A nanobody against a phage helix-turn-helix protein

Tryptophans and methionines lie among glutamates and lysines at this site, so a binder must cover greasy side chains without stranding the charges beside them. The target is a helix-turn-helix domain containing protein from an uncultured Caudovirales phage. All structures and outcomes here are computed, and nothing is measured.

Target: MSSRTIRTSGFCPSDMKSNDILKQLWAIKSRAAEPVPKGYKSREDWAKEWGIHLSTARMWLMEMERAGKMKSVRLRFFDGRRIQMKYFYG

Starting nanobody: QVQLQESGGGLVQAGGSLRLSCAVSGITFSDSNMYWYRQAPGKQRELVAIIFSGGFIFYADSAKGRFTISRDNTKNTVYLQMDNLKPEDTAVYYCNASYRGTRYWGQGTQVTVSS

Modelled complex:
Amino acid sequence: MSSRTIRTSGFCPSDMKSNDILKQLWAIKSRAAEPVPKGYKSREDWAKEWGIHLSTARMWLMEMERAGKMKSVRLRFFDGRRIQMKYFYG
Amino acid sequence: QVQLQESGGGLVQAGGSLRLSCAVSGITFSDSNMYWYRQAPGKQRELVAIIFSGGFIFYADSAKGRFTISRDNTKNTVYLQMDNLKPEDTAVYYCNASYRGTRYWGQGTQVTVSS
């Protein structure tokens, strides 16, 4: 039994309202992201809260995780443009 | 309810010392991680020191060699011994506890170092 997939050409942006397209894209991207667990923050957010350079915060978070004082998770995170894998620490 | 009560702030001459205390209730203190932050007028709050439940300690660069964080689990209290104080250390000092994924803040205590 064979099946045939036909791919139609042409995205027609003028056929759709621009706010409907943006709404659909936002919904898709929002659903792909994973929620950040309570108490977890990115390296950038920890650096801001501690008032230190990002490189120092990265080193402290690694040392804390090695010592069992922090845990990390890697999540699908929407950065405003695309979904990226990102580490969060808590 | 969780309560954090700072004490020990005040006015001190440059080169002097103060010991801050923070009494904690409403959590299992020995399982908490304890923090000291400070905030000077017009500046962002910044970390001073951390002491973890197991006694592991971090100091911000501004605190190294002059400040000592410690804890007494029998008194549910964290301390910040501040030595060789400078006018730049003038700030409101805040105690903070991290316990089971939640952070709890004290009201702060004013430290003023005159030159």

Numbering runs sequentially along each chain, without an antibody scheme, and every swap is in the nanobody. The starting design has no reliable predicted pose.

The first candidate, Phe52→Leu/Phe56→Asn/Arg103→Lys, is strongly favored by the calculation. A defined complex appears. In CDR2, Leu52 rests on target Trp46 and Asn56 hydrogen-bonds to the backbone of target Lys69, while CDR3's Lys103 bonds to the backbone of target Glu49. No single swap can take the credit, and all three are kept.

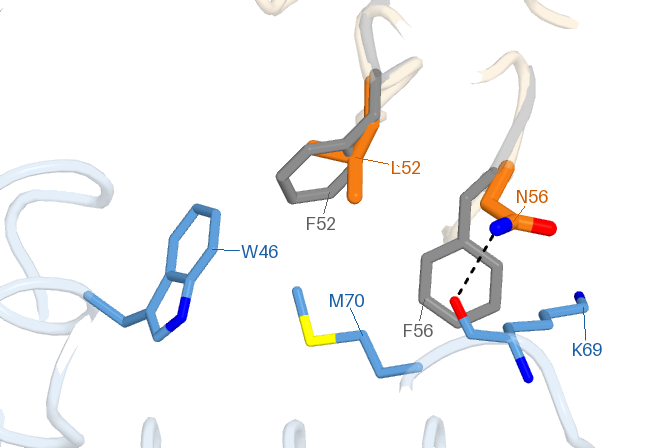
Phe52→Leu and Phe56→Asn near target Trp46, Lys69 and Met70, with old side chains gray, new ones orange and target residues blue. In every panel, a dashed line is a polar contact in that particular model; the discussion ignores those that don't recur across predictions.

Ile57→Ala/Phe58→Asn, in CDR2, is expected to help and is carried forward. Ala57 retains the backbone bond to target Lys69, and Asn58 lies against target Trp60 and Met64 as phenylalanine did. Elsewhere, nanobody Leu47, Ile50 and Leu52 gain contact with target Ile52, Met64 and Met70, respectively. Smaller side chains may let the hydrophobic faces settle closer.

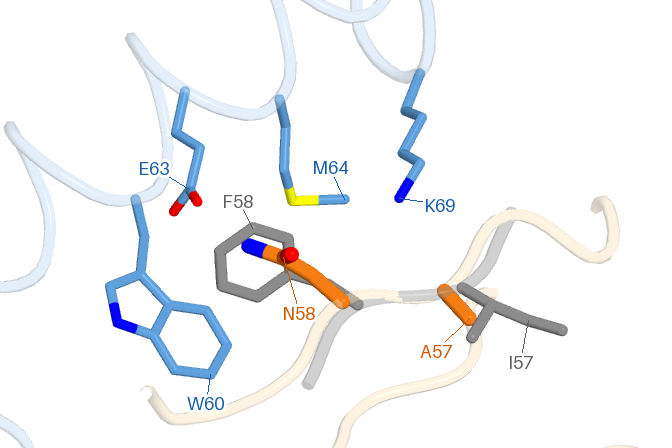
Ile57→Ala and Phe58→Asn with target Trp60, Glu63, Met64 and Lys69.

For Asp31→Phe/Tyr35→Thr/Leu52→Arg, the predicted effect is strongly negative, and the pose becomes uncertain. Asp31 has no steady contact to lose, but CDR1's Tyr35 both packs against and hydrogen-bonds to target Glu49 and Trp50. Threonine is probably too short for that, while arginine brings charge to target Trp46 and Met70.

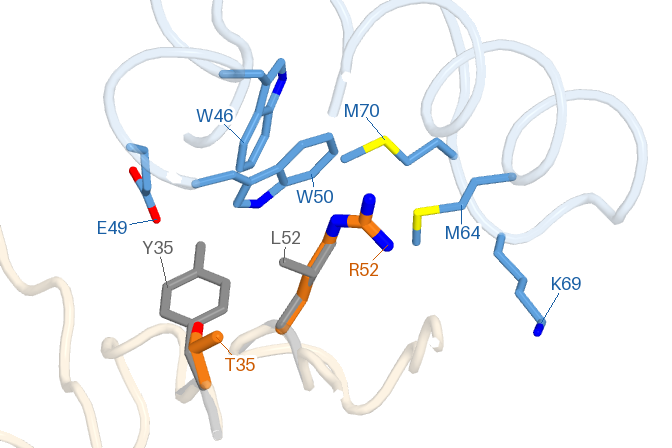
Tyr35→Thr and Leu52→Arg near target Trp46, Glu49, Trp50 and Met70.

Tyr35→Thr/Asn56→Ser/Asn58→Leu is heavily disfavored, again with no dependable pose. Besides removing the ring at 35, it shortens the side chain that bonds to target Lys69 and changes the cover over target Trp60 and Met64. The shared threonine is a suspect, though it is never tested alone.

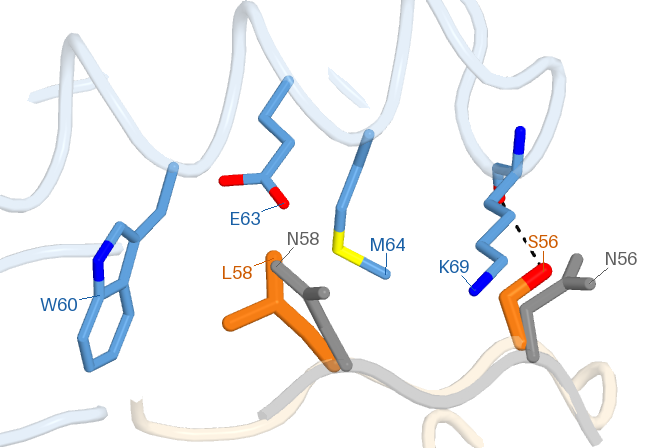
Asn56→Ser and Asn58→Leu near target Trp60, Glu63, Met64 and Lys69.

Ile50→Thr/Asn58→Arg is expected to hurt badly and leaves the complex unresolved. CDR2's Ile50 sits against target Trp50, Trp60 and Met64. A smaller, polar threonine would plausibly cover them less well, just as a long, charged arginine arrives alongside.

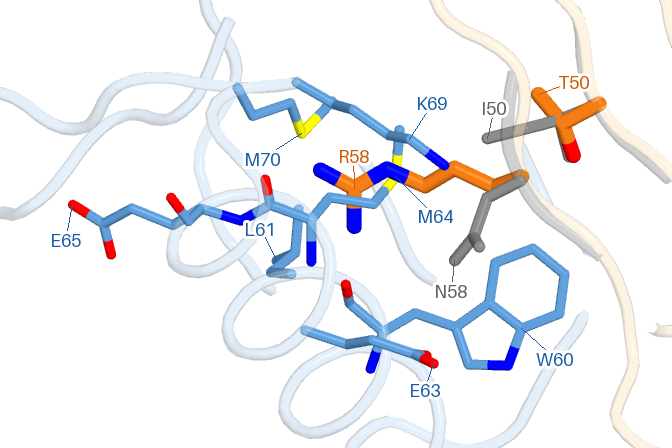
Ile50→Thr and Asn58→Arg near target Trp60, Glu63 and Met64.

The calculation favors Tyr35→His/Tyr59→His, which becomes the best design so far. His35 still packs against target Glu49 and Trp50, without tyrosine's hydrogen bonds, and position 59 only grazes target Trp60 either way. Nanobody Asn58 gains a bond to target Glu63, and Lys103 one to the backbone of target Lys48. A smaller ring may permit that adjustment.

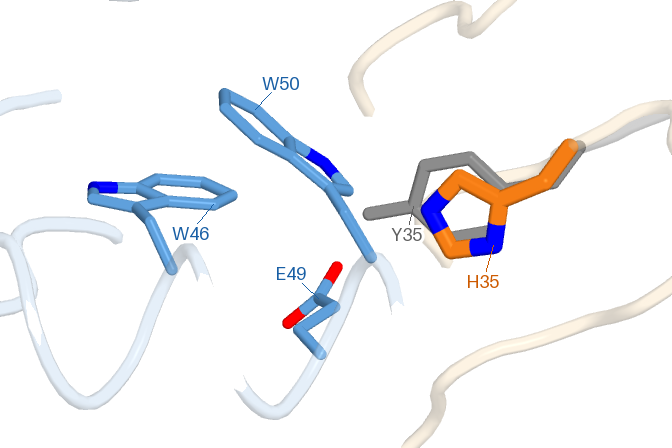
Tyr35→His beside target Trp46, Glu49 and Trp50.

With Leu52→Lys/Ala57→Gly/Ser98→Thr, the predicted effect is negative. Lys52 finds the backbone of target Lys69 and Gly90 but gives up leucine's contact with target Met64. Gly57 keeps its backbone bond, whereas CDR3's Thr98 lacks serine's bond to target Glu49. Nanobody Asn56 and Asn58 also lose their hydrogen bonds, so the gains apparently fail to cover the losses.

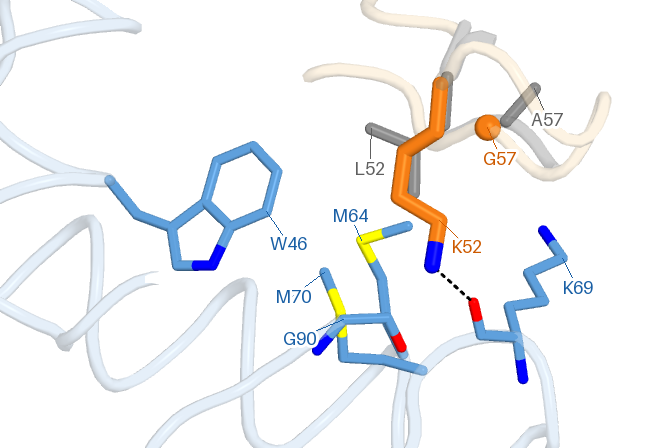
Leu52→Lys and Ala57→Gly with target Trp46, Met64, Lys69, Met70 and Gly90.

Asn56→Phe/Ala57→Pro/His59→Tyr is strongly disfavored, and no convincing pose emerges. Phenylalanine's side chain cannot make the hydrogen bond that asparagine does, and proline has no backbone NH. Both swaps could therefore undo the pairing with target Lys69.

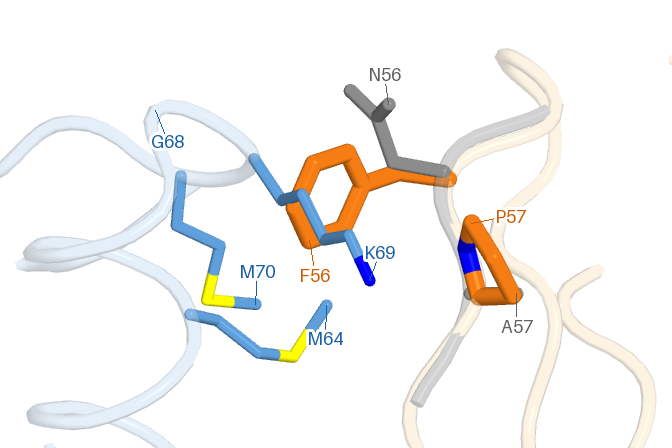
Asn56→Phe and Ala57→Pro near target Gly68, Lys69 and Met70.

Ala57→Pro/Asn58→Lys has a large negative predicted effect. Lys58 forms a salt bridge with target Glu63, but Pro57 loses steady contact, and nanobody Gly54 now bonds to target Lys69. Framework Tyr37 picks up the backbone of target Glu49, while Asn33 loses its bond to that residue and His35 leaves target Glu49 and Trp50. The nanobody seems to shift, at a cost the salt bridge does not repay.

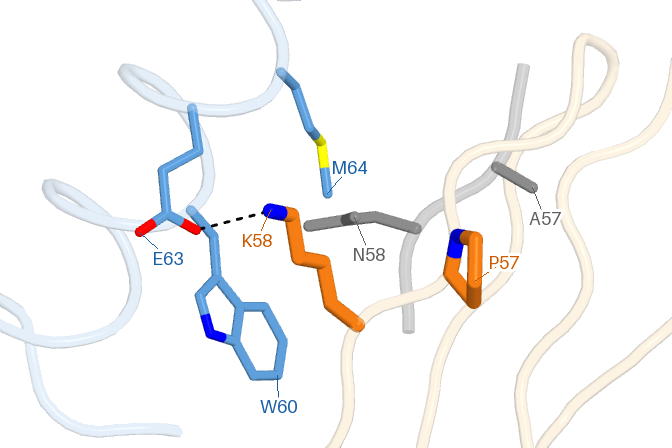
Ala57→Pro and Asn58→Lys with target Trp60, Glu63 and Met64.

His35→Tyr/His59→Tyr/Lys103→Arg is expected to hurt considerably. Tyr35 recovers its hydrogen bonds to target Glu49 and Trp50, and Tyr59 remains peripheral. Arg103 holds the backbone of target Glu49 but misses Lys48. This is the second candidate with arginine at 103, which suggests lysine fits better there, although the contacts hardly explain so large a drop.

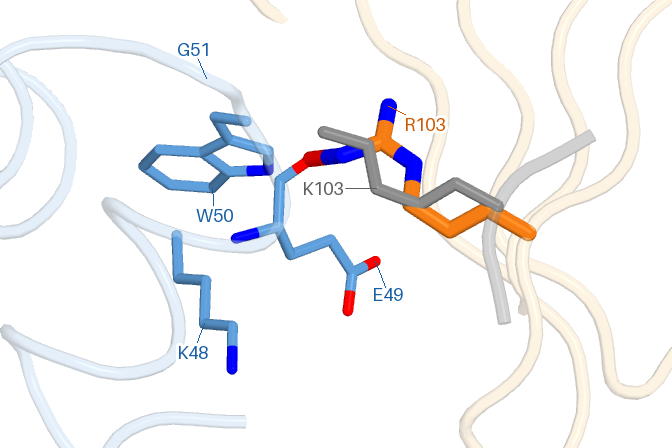
Lys103→Arg beside target Lys48, Glu49, Trp50 and Gly51.

The calculation disfavors Asn56→Asp/Ser98→Ile. Both new residues stay in contact, but the hydrogen bonds to target Lys69 and Glu49, respectively, disappear. Neither side chain can donate one, a likely reason, and Asp56 forms no compensating salt bridge.

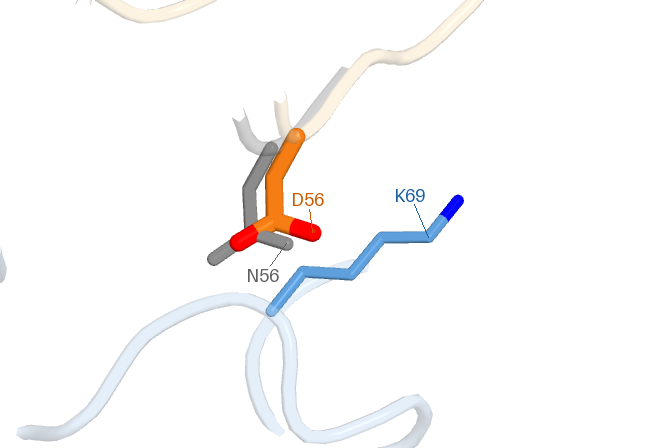
Asn56→Asp beside target Lys69.

Asp31→Ser/Leu52→Arg/Asn56→His is also expected to hurt. Position 31 loses only a glancing contact with target Lys38. Arg52 reaches the backbone of target Lys69 and touches Met70 and Gly90, but abandons target Trp46 and Met64. His56 lacks asparagine's hydrogen bond, and nanobody His35 slips off target Trp50. Lost hydrophobic packing probably contributes.

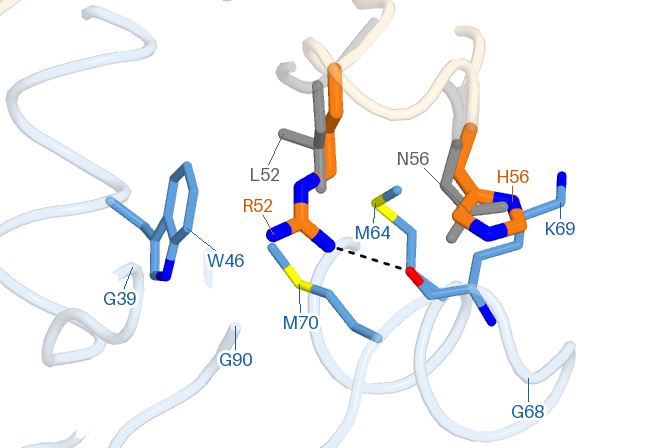
Leu52→Arg and Asn56→His with target Trp46, Met64, Lys69, Met70 and Gly90.

For Ile50→Phe/Asn56→Tyr/His59→Val, the prediction is sharply negative, with no reliable complex. A ring may fit poorly where isoleucine meets target Trp50, Trp60 and Met64, and tyrosine removes the amide that bonds to target Lys69. Position 59 has little contact at stake.

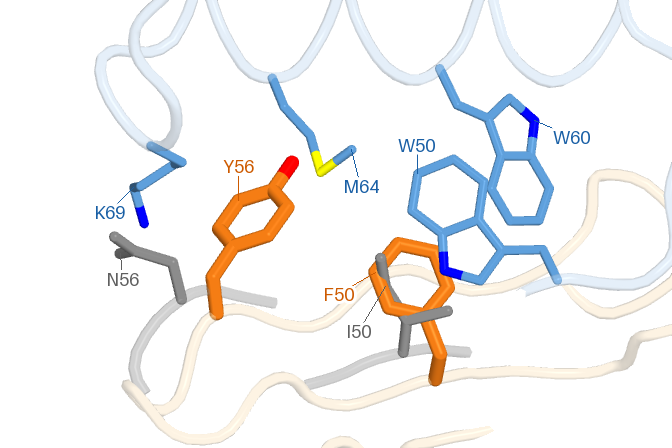
Ile50→Phe and Asn56→Tyr near target Trp50, Trp60, Met64 and Lys69.

Asn33→Leu/Asn58→Asp is heavily disfavored and loses the defined pose. Leucine cannot reproduce the hydrogen bond from CDR1's Asn33 to target Glu49. Aspartate puts a negative charge where Asn58 bonds to target Glu63, so repulsion is plausible.

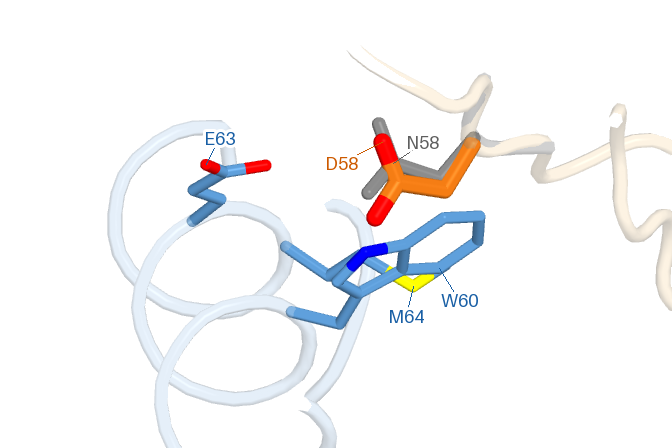
Asn58→Asp near target Trp60, Glu63 and Met64.

Ile50→Tyr/Asn58→Lys is expected to hurt greatly, and its placement is uncertain. Both original residues pack against target Trp60 and Met64. Lys58 was accommodated in an earlier, poorer complex, so crowding by tyrosine may be what costs the pose here.

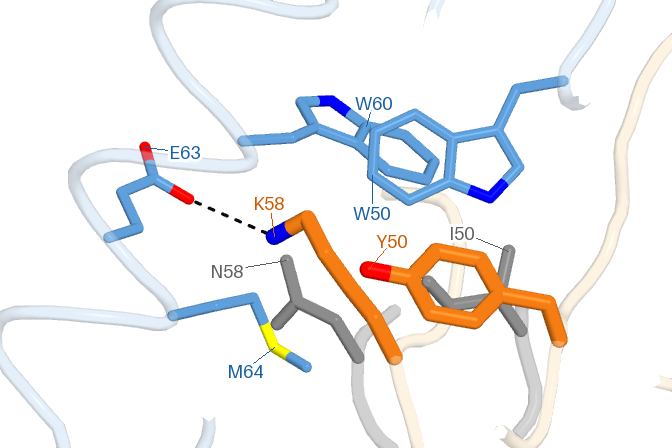
Ile50→Tyr and Asn58→Lys near target Trp50, Trp60, Glu63 and Met64.

The predicted effect of Asn33→Thr/Ala57→Gly/Lys103→Arg is strongly negative, without a trustworthy pose. Asn33 and Lys103 both bond to target Glu49, so that anchor may be disturbed from two sides. Glycine could loosen CDR2, although it kept its bond to target Lys69 before.

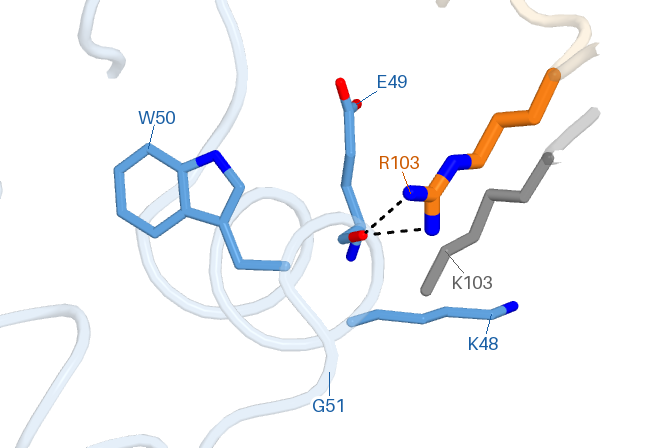
Lys103→Arg near target Lys48, Glu49, Trp50 and Gly51.

The best design overall is the sixth candidate, which carries Tyr35→His/Phe52→Leu/Phe56→Asn/Ile57→Ala/Phe58→Asn/Tyr59→His/Arg103→Lys. The calculation favors it far above the start and models its interface confidently.

Final nanobody: QVQLQESGGGLVQAGGSLRLSCAVSGITFSDSNMHWYRQAPGKQRELVAIILSGGNANHADSAKGRFTISRDNTKNTVYLQMDNLKPEDTAVYYCNASYRGTKYWGQGTQVTVSS

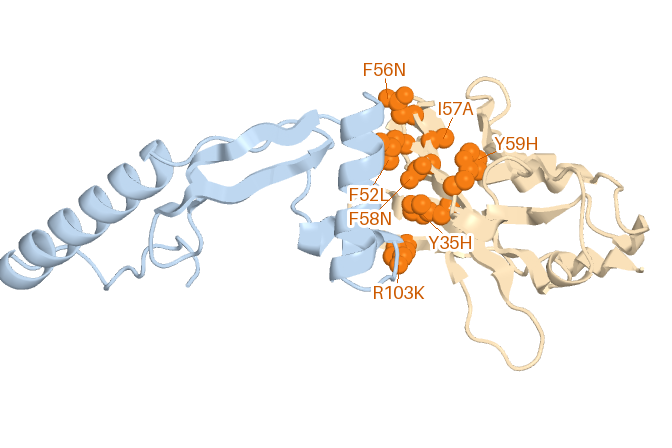
The whole final complex, target pale blue and nanobody pale orange, with side chains that differ from the start as orange spheres.

The predictions favor aliphatic cover for this target's hydrophobic residues: nanobody Leu47 on target Trp50, Ile52 and Trp60, nanobody Ile50 on target Trp50, Trp60 and Met64, and nanobody Leu52 on target Trp46, Met64 and Met70. They also favor a compact ring at nanobody position 35, against target Glu49 and Trp50.

Around that core, they favor hydrogen-bond donors. Nanobody Asn33, Ser98 and Lys103 converge on target Glu49, Asn56 and Ala57 hold the backbone of target Lys69, and Asn58 meets target Glu63. In the framework, Tyr37 bonds to the backbone of target Trp50 and Lys64 pairs with target Glu63, whose like-charged neighbor, nanobody Asp61, remains untested.

Since the swaps always come in groups, the warnings are provisional. On the nanobody, the predictions argue against threonine at 35, rings or threonine at 50, charge at 52 or 58, proline or glycine at 57, arginine at 103, and replacing the donors at 33, 56 and 98.